# Fitting a minibinder to a cyanobacterial nucleotidyltransferase domain protein

Let's begin with a phenylalanine. It sits near the start of a helix in our target, a nucleotidyltransferase domain-containing protein from Cyanophyceae, with a leucine beside it and a strand nearby. Our binder has 73 residues and three helices. Every structure and outcome here comes from a structural model, so the effects are plausible but experimentally unverified.

Target sequence: MKHLQRDSVLTILSQNKADLCDRYGLISLGIFGSVARDEAREDSDMDVIVKLSKPNLFALVHLREELINLLGCEVDIIHESKALRPFFRNIIERDSIWV

Starting binder: SPETPEERFNRLVNTSKEIIRMQVKSGIFSKEEILKIIEDNLKEEQKKKGEKAEVAVKALKKLIKDFKKTYLN

Here is the predicted structure of the unmutated complex.
Amino acid sequence: MKHLQRDSVLTILSQNKADLCDRYGLISLGIFGSVARDEAREDSDMDVIVKLSKPNLFALVHLREELINLLGCEVDIIHESKALRPFFRNIIERDSIWV
Amino acid sequence: SPETPEERFNRLVNTSKEIIRMQVKSGIFSKEEILKIIEDNLKEEQKKKGEKAEVAVKALKKLIKDFKKTYLN
């Protein structure tokens, strides 16, 4: 498995964001967790947070599959909400990097 | 070889359950909000025609039933 590097991930996501917006109604796209902190190991999952204009289960399934293909690793995908629990909000606000 | 309708159904259900678990564990949406998202997805798929839409509708109906049993019962 390829070692995940923060800047490489951000470059790939930035280059693909417009297409993903068009196809999935993506409002925002970011990373958090170990890759965003530049602390990922070879077995780390990629933590991705997104906001879609209209939340849709199959859209999230397909978007995750696309991100796995683009990044070459397993992806945990979380849909953003205004009503984030305080614990997760703190993590997202401190760690997240948005493209 | 091409994916059969049964294989597609199983894949959709299994991958969707992974996504659902991620959303529930995060606490970002309430369980009722997640159910509404799945139900709205079903309404959208019911407007479509063809075998893929029929499989998607069947998968979403199973996901709703399983979600209610697992998380709301």

That phenylalanine is the target's F58, and its neighbor is L57. All three binder helices reach this pair, while the end of helix 1 and the following loop meet the target around I78 and H79. Each mutant carries one binder substitution and is compared with the reference, our best design up to that point.

## S26A

S26, at the end of binder helix 1, rests against target I78. We evaluate S26A, and this binder is predicted to bind more strongly than the starting design. The alanine keeps I78 and also reaches target F88. A methyl group probably suits these nonpolar neighbors better than a hydroxyl does, and alanine favors helices. This mutant becomes the reference.

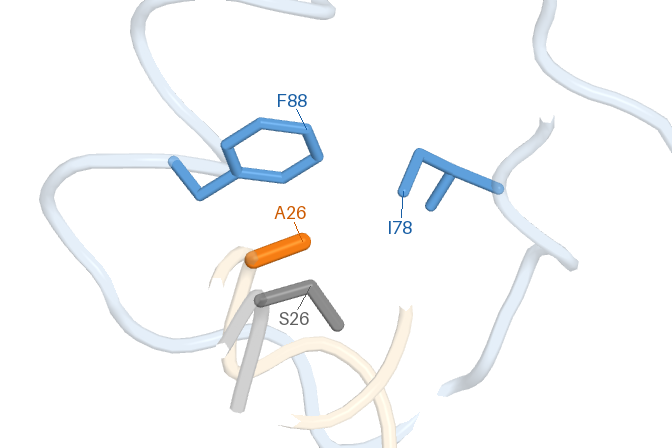
S26A beside target I78 and F88, with the old side chain in gray, the new one in orange and target residues in blue. Each close-up shows one of several predicted models, with close polar atoms joined by dashes; the text counts only contacts that most of the models share.

## M22F

One turn back, binder M22 lies against target R64 and D76. In simulations of the complex, M22F is predicted to bind about as favorably as the reference. The ring touches D76 but not R64. Binder Q23 loses its hydrogen bond to target I77, while binder I19 trades target L57 for I77. Gains and losses may cancel, and we keep methionine.

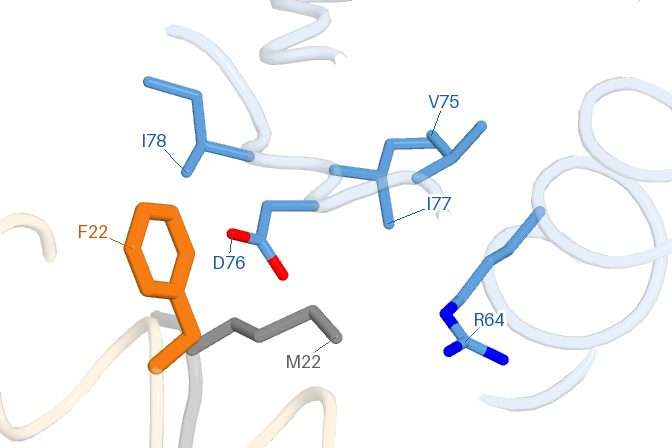
M22F with target R64, D76 and their neighbors.

## L60K

The binder's L60, in helix 3, leans on target F58. L60K yields a far looser binder in the model. Lysine still meets F58, but binder A56 and I20 lose their contacts with F58 and L57, respectively, and binder N41 loses a hydrogen bond. A charge in this nonpolar cluster probably unsettles its neighbors.

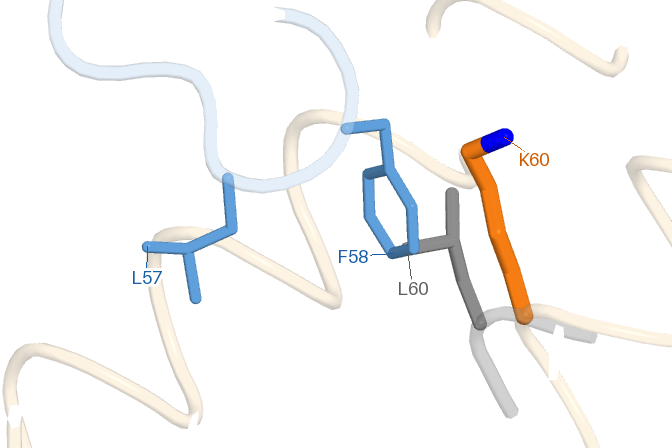
L60K beside target L57 and F58.

## L63F

Further along helix 3, binder L63 only grazes target L57 and F58. On this prediction, L63F would make binding much weaker. The ring does settle against L57, so the contacts alone don't explain the drop. Perhaps its bulk crowds the binder's own helices.

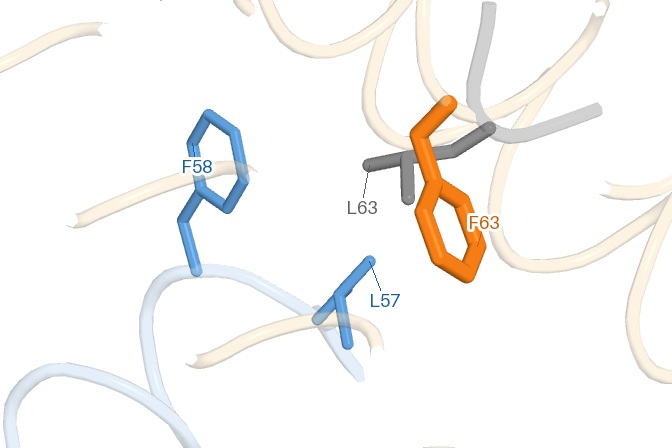
L63F beside target L57 and F58.

## S16V

S16, in binder helix 1, sits against target L57. Checked in silico, S16V looks like a major downgrade. The model cannot place this mutant reliably, so we have no new contacts to read. Valine branches close to the backbone, which may be awkward in a tight helical position.

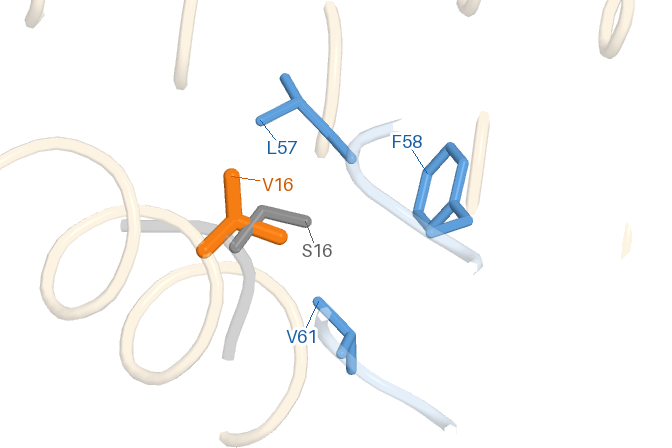
S16V with target L57, F58 and V61.

## G27W

G27, in the binder loop, brushes target A83, L84 and R85. We evaluate G27W and predict far weaker binding than for the reference. Tryptophan lies against R85, and its backbone hydrogen-bonds to that residue, though binder I19 leaves target L57. The new contacts don't account for the result. Glycine allows backbone angles that other residues resist, and this turn may need them.

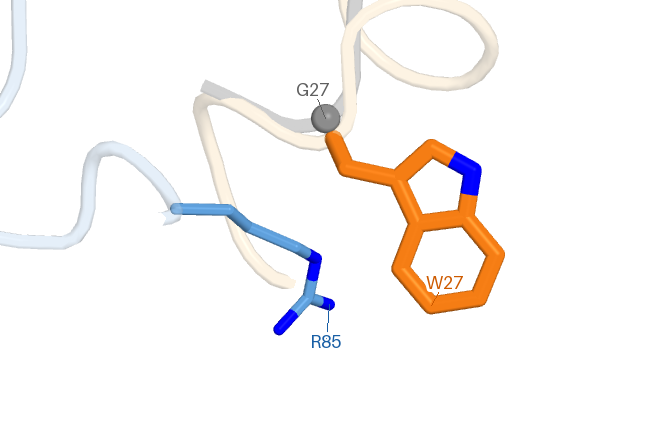
G27W beside target R85.

## N41I

In helix 2, binder N41 hydrogen-bonds to the backbone of target L57 and F58. In simulations, N41I is predicted to bind much less favorably than the reference. Isoleucine touches target N56 and L57 but cannot make those bonds, and binder I37 and I38 lose contacts too. Backbone NH groups at the start of a helix lack partners within it, so asparagine probably serves as a cap.

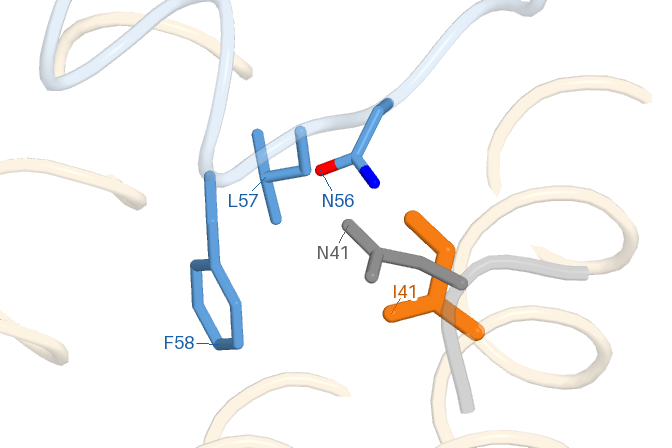
N41I with target N56, L57 and F58.

## L63W

We return to binder L63, at the fringe of target L57 and F58. L63W yields a much looser predicted binder, with no dependable placement on the target. Taken with the phenylalanine mutant, this suggests that a light contact here does not mean there is room for an aromatic ring.

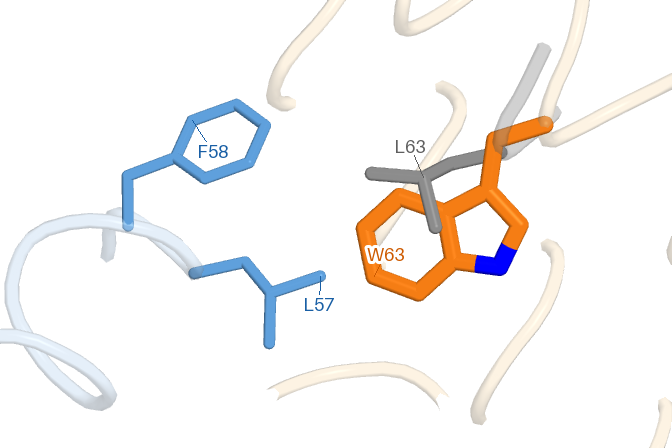
L63W beside target L57 and F58.

## E33Q

E33, in binder helix 2, has no consistent partner on the target. On this prediction, E33Q would make binding weaker. Glutamine skims target A83, and binder A26 loses target I78. The cause is unclear, though the negative charge might help position the binder's own helix and loop.

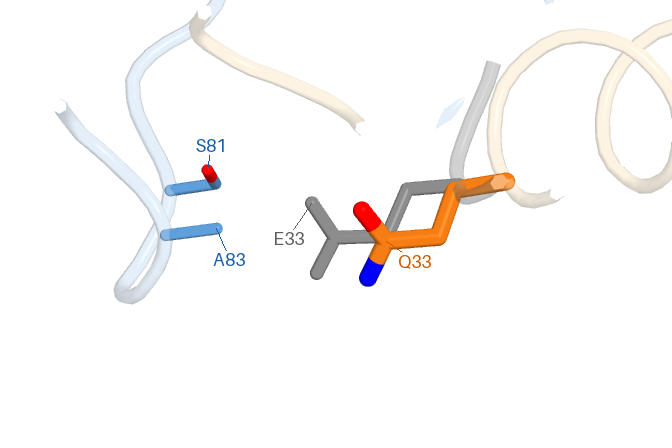
E33Q near target S81 and A83.

## I37H

Binder I37, also in helix 2, covers target P55 and N56. Checked in silico, I37H looks like a downgrade. Histidine holds no lasting contact with the target, and gains at binder I19 and L63 don't compensate. An aliphatic side chain probably matches the proline's hydrocarbon ring better than a polar imidazole does.

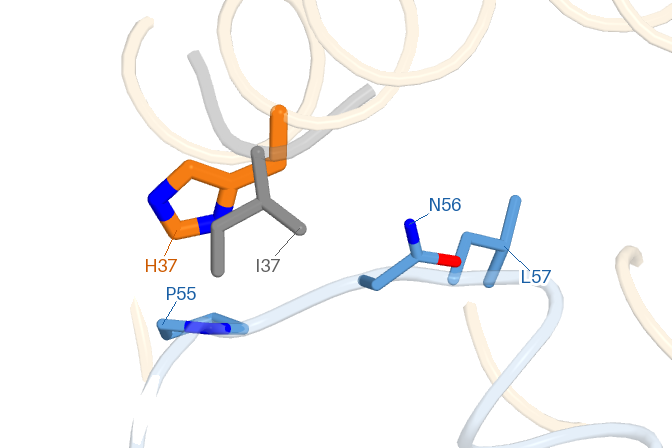
I37H with target P55, N56 and L57.

## L12Y

From helix 1, binder L12 presses on target F58. We evaluate L12Y, and the mutant is expected to bind more weakly than the reference. Tyrosine keeps that contact, but binder N41 loses its hydrogen bond to F58, and binder I38 loses target L57. The larger side chain may nudge helix 2 out of place.

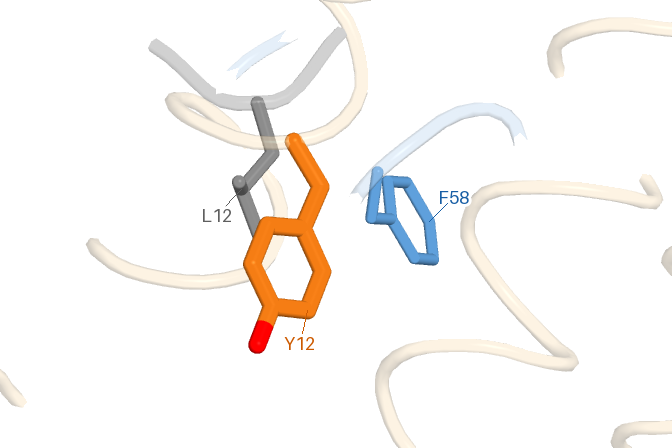
L12Y beside target F58.

## M22Q

Back to binder M22, lying across target R64 and D76. In simulations, M22Q is predicted to bind less favorably than the reference. Glutamine hydrogen-bonds to D76 but gives up R64, and binder A26 loses target I78. Phenylalanine has similar losses without the penalty, so nonpolar bulk may be worth more here than a hydrogen bond that competes with water.

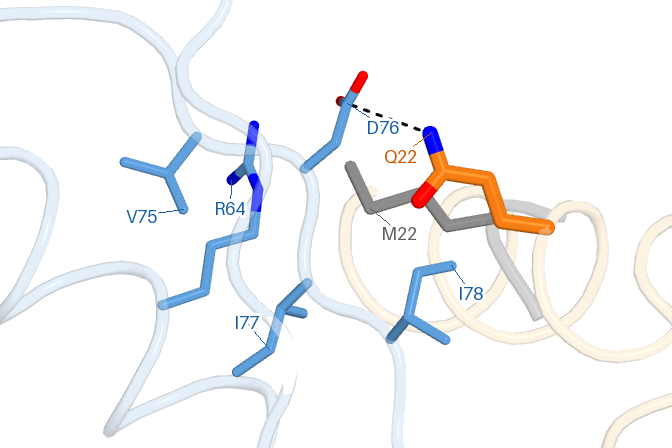
M22Q with target R64, D76 and their neighbors.

## A56M

Binder A56, in helix 3, touches target F58. A56M yields a looser binder in the model. Methionine meets the same ring and adds no new partner. The contacts offer little explanation, but a long, flexible side chain may be costly to fit where a methyl group suffices.

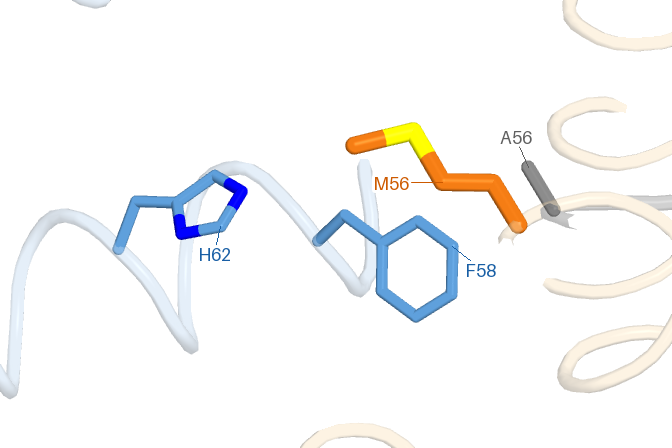
A56M with target F58 and H62.

## T15F

T15, in binder helix 1, just reaches target V61 and E65. On this prediction, T15F would leave binding about the same. The ring makes fuller contact with both, and binder L63 closes on target F58. There seems to be room here but little reward, perhaps because covering a charged glutamate offsets the gain. Threonine stays.

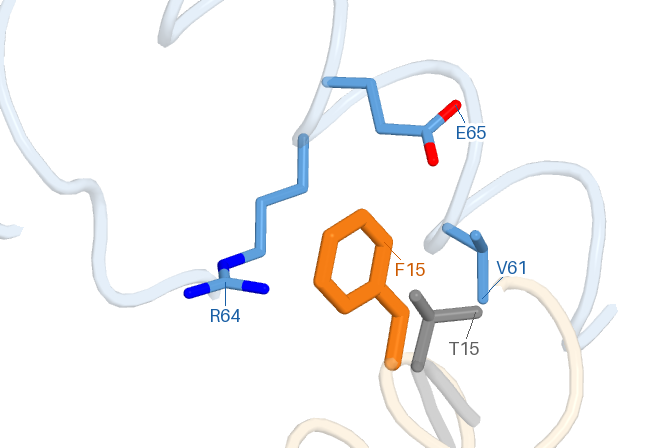
T15F with target V61, R64 and E65.

## F29A

In the binder loop, F29 rests on target H79. Checked in silico, F29A looks like an upgrade. Alanine only brushes target S81, while binder N41 gains a contact with target N56. Removing the ring may let the loop and helix 2 settle more comfortably, although the contacts don't establish that. We carry F29A forward with S26A as the reference.

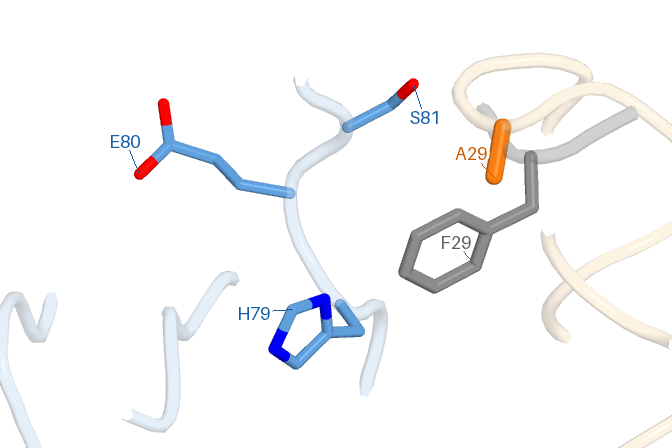
F29A with target H79, E80 and S81.

## I28S

Next door, binder I28 nestles among target I78, L84 and I92. We evaluate I28S, and this binder is predicted to bind more strongly than the reference. Serine lies against target H79 and hydrogen-bonds to its backbone, while its own backbone bonds to target S81.

The pose shifts as well. Binder R11 gains a salt bridge with target E65, and the backbone of binder V24 bonds to target R85. Binder E18 and M22 leave target R64, and binder I19 moves from target L57 to I77. A small polar residue probably lets the loop approach and pair with the target's backbone. This mutant becomes the reference.

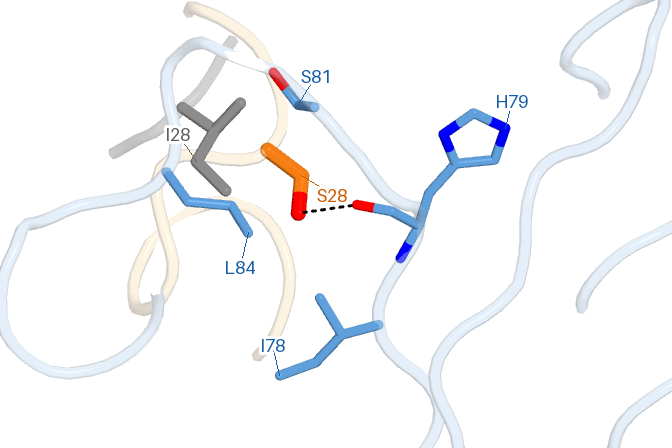
I28S with target I78, H79, S81 and L84, the old binder laid onto the new pose.

## M22A

In this pose, binder M22 lies against target I78. In simulations, M22A is expected to bind less favorably than the reference. Alanine hardly reaches I78, and binder A26 and K25 lose their contacts with target I78 and F88, respectively. Binder E18 regains its salt bridge, but that isn't enough. As with glutamine, the likely cost is lost nonpolar bulk.

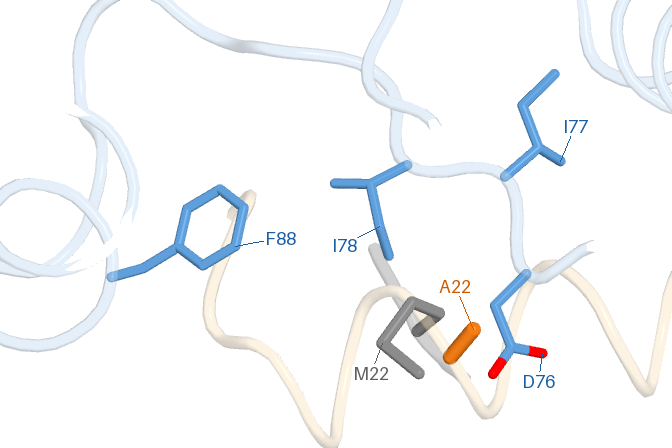
M22A with target D76, I77, I78 and F88.

## S16A

Binder S16 still sits against target L57. S16A yields a binder predicted to be roughly equivalent to the reference. Alanine keeps the contact, so the hydroxyl seems dispensable. Set beside the valine mutant, this suggests that small size is what matters here. We keep serine.

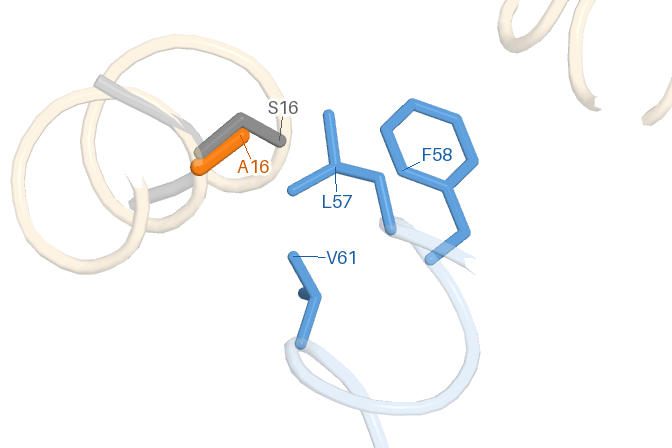
S16A with target L57, F58 and V61.

## The resulting design

The best design combines S26A, F29A and I28S. It is predicted to bind far better than the starting binder, and the model is confident about its interface.

Final binder: SPETPEERFNRLVNTSKEIIRMQVKAGSASKEEILKIIEDNLKEEQKKKGEKAEVAVKALKKLIKDFKKTYLN

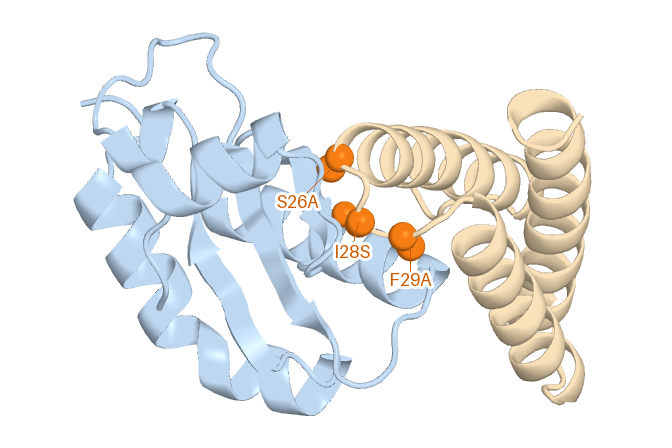
The whole final complex, with the target in pale blue, the binder in pale orange and side chains that differ from the start as orange spheres.

## What this target wants

Around target L57 and F58, the predictions favor a close-fitting, largely aliphatic surface. That means leucines at binder positions 12, 60 and 63, small residues at 16 and 56, and isoleucine at 37 over target P55. Binder N41 supplies hydrogen bonds to the target's backbone. Binder I19, I20 and I38 add nonpolar contacts, and Q23 bonds to the backbone of target I77 and H79, although none of these is varied here.

Near target I78, H79 and F88, the predictions favor a sizeable nonpolar side chain at binder position 22, followed by a compact turn: alanine at 26, glycine at 27, serine at 28 and alanine at 29. The serine offers the target's backbone a polar partner.

They disfavor extra bulk or a lysine in the cluster around target L57 and F58, a tryptophan in place of the turn's glycine, and the loss of either the binder's N41 or its charge at E33. In these models, a new contact helps only when the rest of the binder can still sit comfortably.